Designing a minibinder for a cyanobacterial low-complexity protein

The binder covers a broad surface on its target, a low-complexity protein from Cyanobacteriota. Neighboring loops there present a strip of nonpolar side chains bordered by charged and polar groups, and the target's N-terminal segment lies against another part of the binder. Every structure and binding outcome here is computed, with nothing measured in an experiment.

The target sequence is: MIFRYLAALILAVLLWSGTTPAWAQAVLYPPPLSYTGADLRGEDFSGQNLQSAEFVNANLPQTNFTGANLRGAIFSGVAMPQANLHQADLTYAMIDQANLTGADLSDAVFTESILLRTILDETDITNADFSDALLDGVQIRELCGRASGVNSQTGIATRESLGCR

The starting binder, with 77 residues and three helices, is: DEYDDMKRLLKRIKKLVEELSEIRPPPDILDIIRPMLEDLEEIVKKTDDDDDNDDEIMEALLDFYRIAKSEYKKFQQ

Predicted complex (target, then binder):
Amino acid sequence: MIFRYLAALILAVLLWSGTTPAWAQAVLYPPPLSYTGADLRGEDFSGQNLQSAEFVNANLPQTNFTGANLRGAIFSGVAMPQANLHQADLTYAMIDQANLTGADLSDAVFTESILLRTILDETDITNADFSDALLDGVQIRELCGRASGVNSQTGIATRESLGCR
Amino acid sequence: DEYDDMKRLLKRIKKLVEELSEIRPPPDILDIIRPMLEDLEEIVKKTDDDDDNDDEIMEALLDFYRIAKSEYKKFQQ
Repeated sequence: MIFRYLAALILAVLLWSGTTPAWAQAVLYPPPLSYTGADLRGEDFSGQNLQSAEFVNANLPQTNFTGANLRGAIFSGVAMPQANLHQADLTYAMIDQANLTGADLSDAVFTESILLRTILDETDITNADFSDALLDGVQIRELCGRASGVNSQTGIATRESLGCR
Repeated sequence: DEYDDMKRLLKRIKKLVEELSEIRPPPDILDIIRPMLEDLEEIVKKTDDDDDNDDEIMEALLDFYRIAKSEYKKFQQ
């Protein structure tokens, strides 16, 4: 009961945030790049500048983000099994409640990202940098069992970035 | 545990709301967001680690952060 009330309050903020006049948003703040709810299976975004892009609830299996700039991007709720994030920059990204099963995260940068509630099974995390990323204790223990290497962009060891023992 | 994760996320939310206030958004956004943040803080403080409501609280915190982050992007240069 309380949590349904809290959800209603969050929805009120959503509705309220839409009251900014369209002309002001168009002139002062161009809309962020949005793929929300899109079916982008197998698409190739390698090397692209996707800073602050929104992929909320998108379908992204086997999508290629190799070397992409994804700083501040939002991947909340995405299905990205077997996606390629090799050397992608996900600094400040939200990647919560996502499915990354079998994804290539090698040499990616997740500094200050949010990964809570994300499935990371069978990911390649070699050389990945998780410095200050929000992961729960179960996620960290599993990743630490297989963490190795040093990120080529930041110079931070994957084990150090996870706080492994 | 989930309660520690909620507290860490709440700390990130508080930092983002402070950053939003520094870029001076339209005046009524903060009047809505700050009371909601205070309500969320109180809910988290009262939450037992074994509470059946932990999933709903975590989802609300994640949703709040996503909304605040989207508003922050709208008002950056």

Each candidate carries one mutation in the binder and is compared with the reference, the best design so far. The starting binder is the first reference.

What does R12L do in helix 1? The binder's R12 hydrogen-bonds to the backbone of target E112 and D132 and rests against E112 and L134. Computed binding goes down. Leucine only grazes target I114 and L134, the binder shifts, and contacts with target F3, V13 and Y29 disappear. The likely cost is the loss of hydrogen bonds that a shorter, nonpolar side chain cannot make.

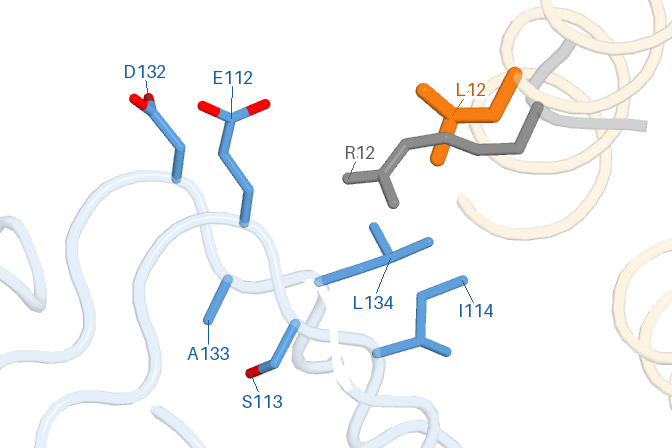
R12L is shown near target E112, D132 and L134, with the old side chain gray, the new one orange and target residues blue, as in all the close-ups. Dashes in these pictures mark polar contacts in a single prediction; some don't hold up in repeat predictions, and the text doesn't count them.

How does D5K fare, earlier in the same helix? The binder's D5 touches target L116 and sits close to the like charge of target D136. The mutation is predicted to be strongly deleterious, and no reliable bound arrangement emerges. Reversing the charge looks attractive on paper, but lysine is also much longer and may not fit here.

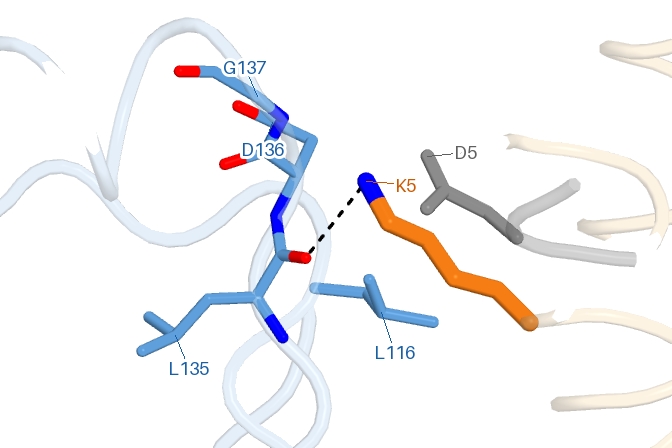
D5K is shown beside target L116, L135 and D136.

What follows from F75I, near the end of helix 3? The binder's F75 lies against target Y29. The change is predicted to be neutral. Isoleucine finds no lasting partner, and the binder moves, giving up contacts with target F3 and V13. The aromatic pairing therefore seems dispensable, though the reference keeps F75.

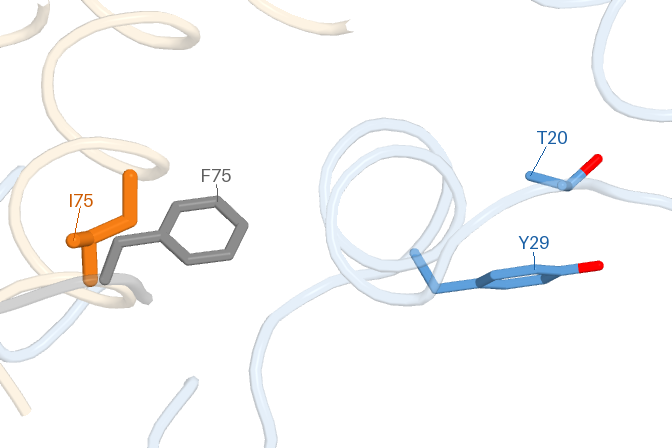
F75I is shown with target T20 and Y29.

What about K73Q, also in helix 3? The binder's K73 leans on target S52 and hydrogen-bonds to its backbone. Computed binding goes up sharply, and this candidate becomes the reference. Glutamine stays against S52, hydrogen-bonds to it and also reaches the backbone of target G72, while the binder's L62 gains contact with target M94. An amide can both donate and accept hydrogen bonds, which probably suits this polar spot better than lysine's charged tip.

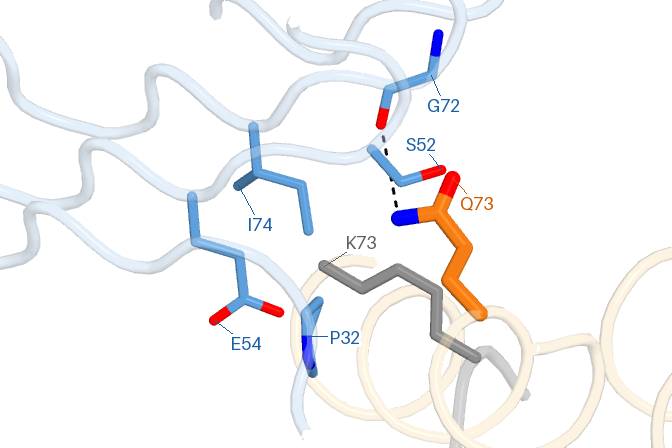
K73Q is shown among target S52, E54, G72 and I74.

What is the effect of L62R, midway along helix 3? The binder's L62 nestles among target M94, D96, Q97 and L116. The mutation is predicted to impair binding severely, leaving no dependable model of the complex. Although D96 offers an opposite charge, a long, charged arginine plausibly disrupts the close packing that leucine provides.

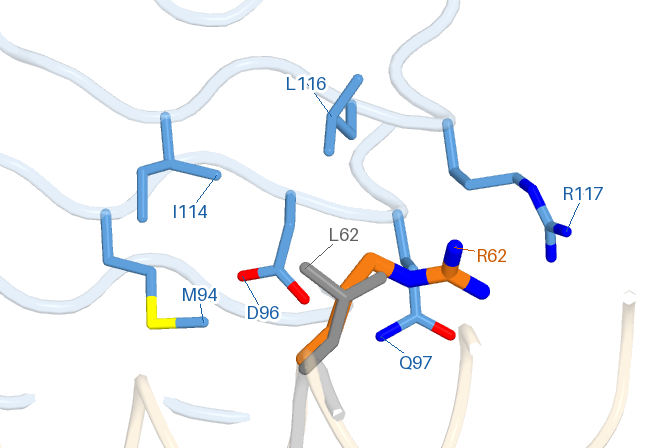
L62R, laid onto the earlier design's pose, is shown with target M94, D96, Q97 and L116.

How does Y65F compare, a turn further along? The binder's Y65 sets its ring against target M94 and I114. Computed binding stays about level, so the reference stands. Phenylalanine keeps both partners, although the binder shifts and its F75 leaves target Y29. The ring appears to do the work here, with little need for the hydroxyl.

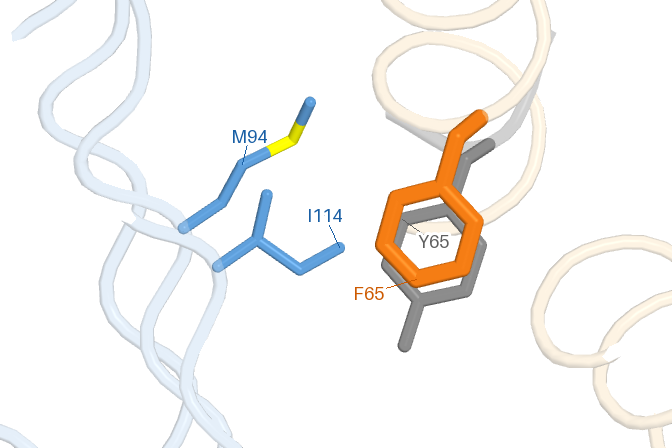
Y65F is shown next to target M94 and I114.

What comes of K74R? The binder's K74, in helix 3, rests on target P32. This mutation is predicted to improve binding, and it joins K73Q in the new reference. The binder settles into a different position, with arginine only brushing target Q25, Y29 and P32. Such light contacts do not explain the gain.

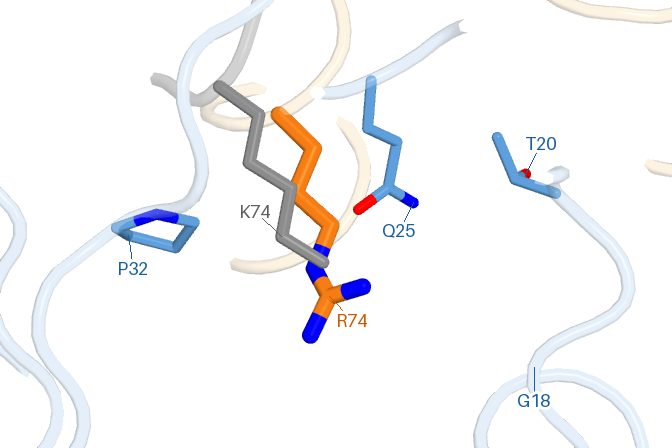
K74R is shown near target T20, Q25 and P32.

What does the charge reversal E59K do? The binder's E59, in helix 3, makes only glancing contact with target Q97 and R117. The swap is predicted to be neutral and is not kept. Lysine just skims Q97, suggesting that this position is too peripheral for its charge to matter much.

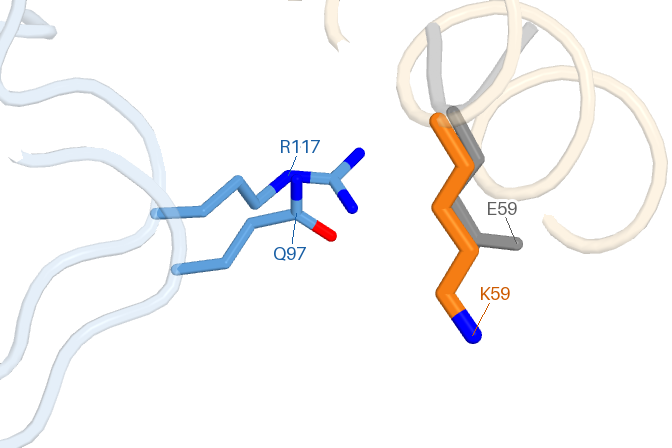
E59K is shown with target Q97 and R117.

How does D5T fare in helix 1? In the current reference, the binder's D5 lies against target D136, like charge beside like charge. Computed binding is essentially unchanged, and D5 stays. Threonine touches target L116 instead, while the binder's M58 loses its contact with that residue. A small neutral side chain seems to fit, but removing the apparent repulsion brings no net benefit.

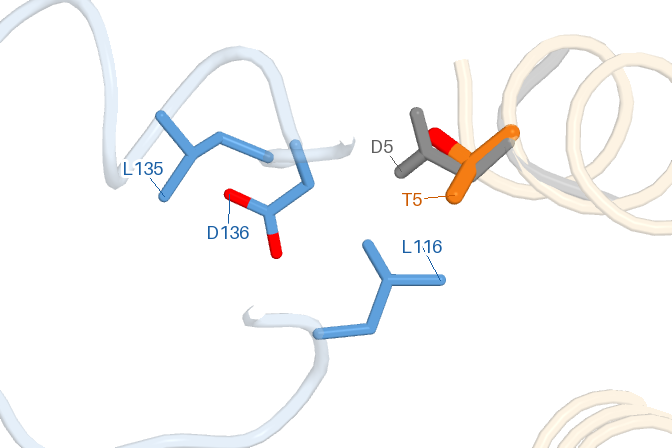
D5T is shown beside target L116 and D136.

What happens with M36F in helix 2? The binder's M36 now touches A8 in the target's N-terminal segment. The mutation is predicted to be deleterious. Phenylalanine lies against target Y5 and L9 instead, and the binder's own L9 loses contact with target L116. The rigid ring may win local packing at the expense of the fit along the loops.

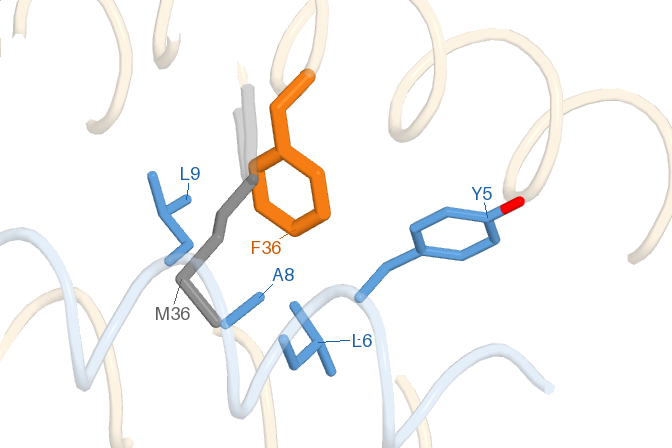
M36F is shown with target Y5, A8 and L9, with the old binder laid onto the new pose.

What does D55E do at the start of helix 3? The binder's D55 forms a salt bridge with target R117. No real change in binding is predicted, and the reference keeps aspartate. The salt bridge gives way to a hydrogen bond from the binder's backbone to R117, so the exact form of this polar contact appears flexible.

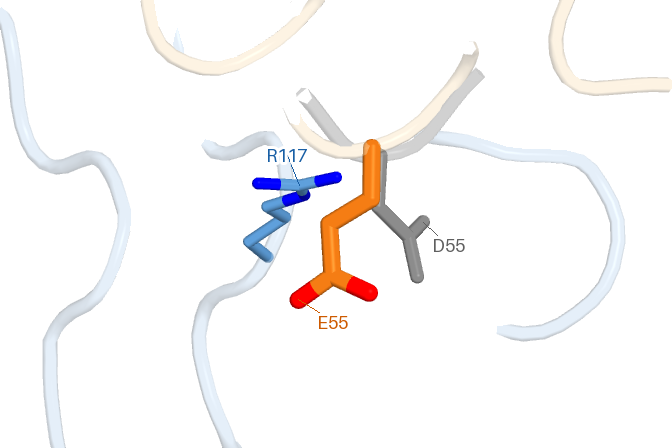
D55E is shown next to target R117.

What about D5Y? The binder's D5 is still pressed against the similarly charged target D136. Computed binding goes down steeply. Tyrosine touches target L116 and D136, but the binder shifts and helix 1 loses several holds: the salt bridge from its E2 to target R117, the hydrogen bond from its R8 to the backbone of target L135, and the packing of its L9 on target L116. New contacts with target W16 and E112 do not compensate. Taken with lysine and threonine, this suggests that size matters more than charge at position 5.

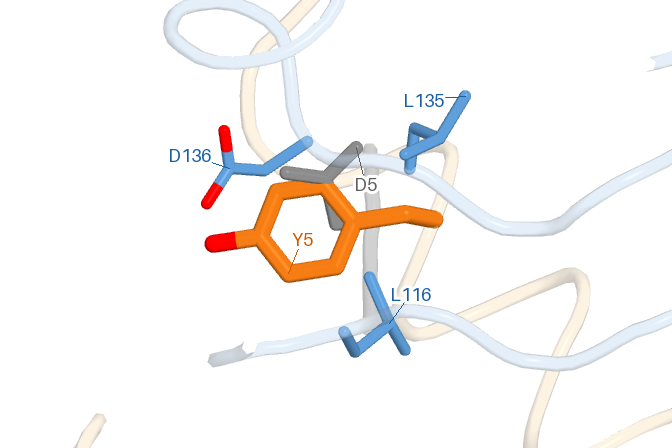
D5Y is shown with target L116, L135 and D136.

Does R24K, in a binder loop, make a difference? The binder's R24 has no persistent contact with the target. The mutation is predicted to be neutral and is not carried forward. Lysine finds no steady partner either, as might be expected for a conservative swap away from the interface.

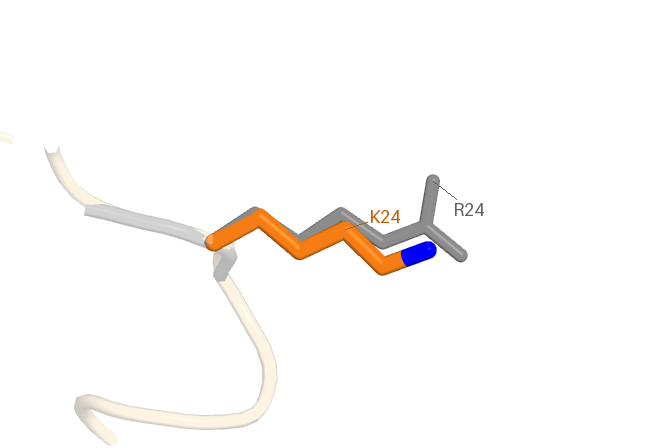
R24K is shown with the old binder laid onto the new pose and no target residue near enough to draw.

How does E59S compare? The binder's E59 again starts out only brushing target Q97 and R117. Computed binding holds about steady, leaving the reference as it is. Serine hydrogen-bonds to R117, and the binder's D39 and I43 pick up contacts with target Y5. Together with the lysine result, this points to a tolerant position where an added hydrogen bond need not bring a gain.

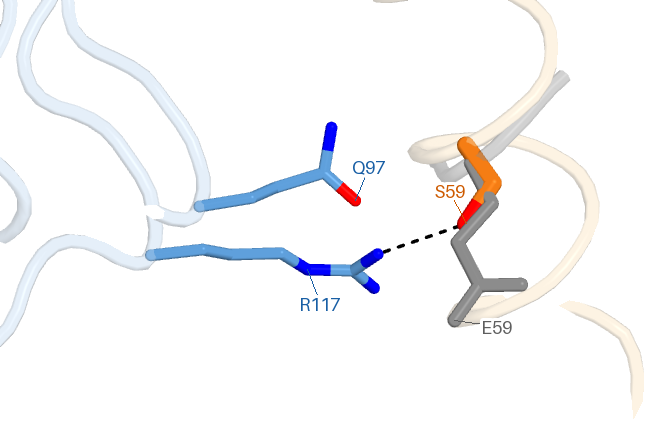
E59S is shown near target Q97 and R117.

What is the result of K69D in helix 3? The binder's K69 stretches across target G72, I74 and M94 and hydrogen-bonds to the backbone of target Y92. The mutation is predicted to impair binding greatly. Aspartate scarcely reaches G72 and I74, and the binder's M58 and R66 lose contact with target L116 and V56, respectively. A short acid probably cannot replace either lysine's hydrocarbon stem or its hydrogen-bond donor.

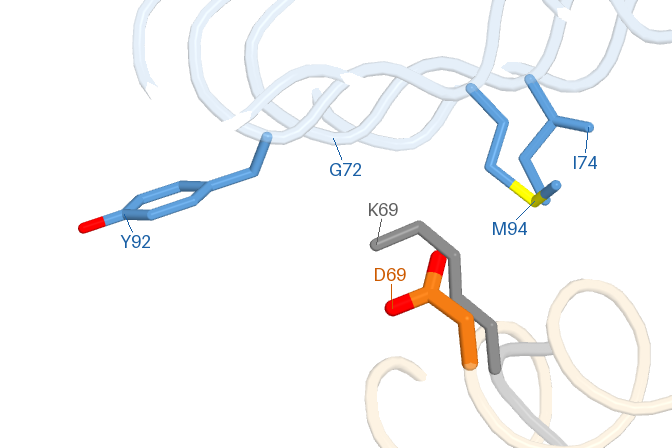
K69D is shown among target G72, I74, Y92 and M94.

What does K69P do at the same site? It replaces the same binder lysine, with its packing on target G72, I74 and M94 and its bond to the Y92 backbone. Computed binding goes far down, and no trustworthy complex is predicted. Like aspartate, proline lacks lysine's reach and donor group, and it may also distort helix 3.

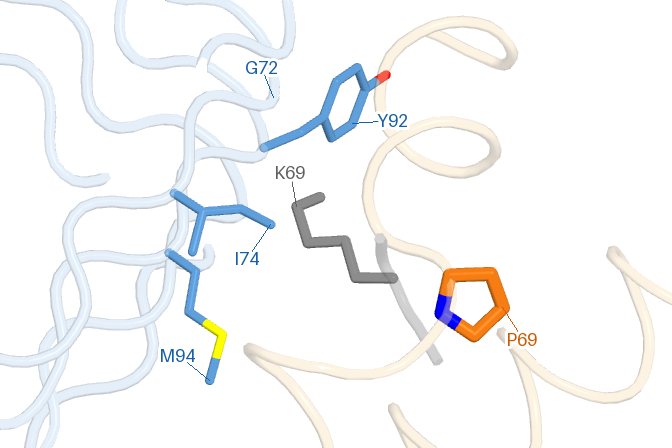
K69P, laid onto the earlier design's pose, is shown with target G72, I74, Y92 and M94.

The best design overall is K73Q+K74R, which has a confidently modelled interface and is predicted to bind far better than the starting binder.

Its sequence is: DEYDDMKRLLKRIKKLVEELSEIRPPPDILDIIRPMLEDLEEIVKKTDDDDDNDDEIMEALLDFYRIAKSEYQRFQQ

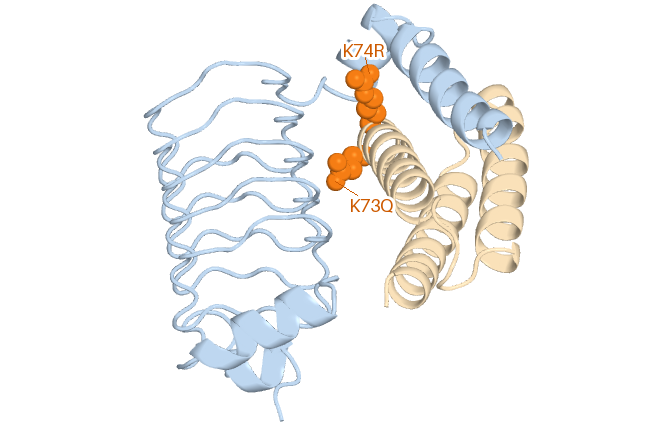
The whole final complex is shown with the target pale blue, the binder pale orange and the side chains changed by K73Q+K74R as orange spheres.

The predictions favor a binder that covers the target's nonpolar strip while hydrogen-bonding to the loop backbones beside it. On helix 3, that means leucine at 62 against target M94, an aromatic ring at 65 against target M94 and I114, and lysine at 69 reaching the target's Y92 backbone. Glutamine at 73, meeting target S52 and G72, gives the largest predicted gain, and arginine is preferred at 74 for reasons that remain unclear. On helix 1, they favor arginine at 12 for the backbone of target E112 and D132, and a small residue at 5. The binder's E2, R8, L9, M58 and R66 also line the interface, but are untested.

Binder positions 24, 55, 59 and 75 tolerate the substitutions tried. The predictions argue against long or bulky side chains at 5, leucine at 12, phenylalanine at 36, arginine at 62, and aspartate or proline at 69. On this surface, they seem to reward side chains of the right size and reach more than simple matching of opposite charges.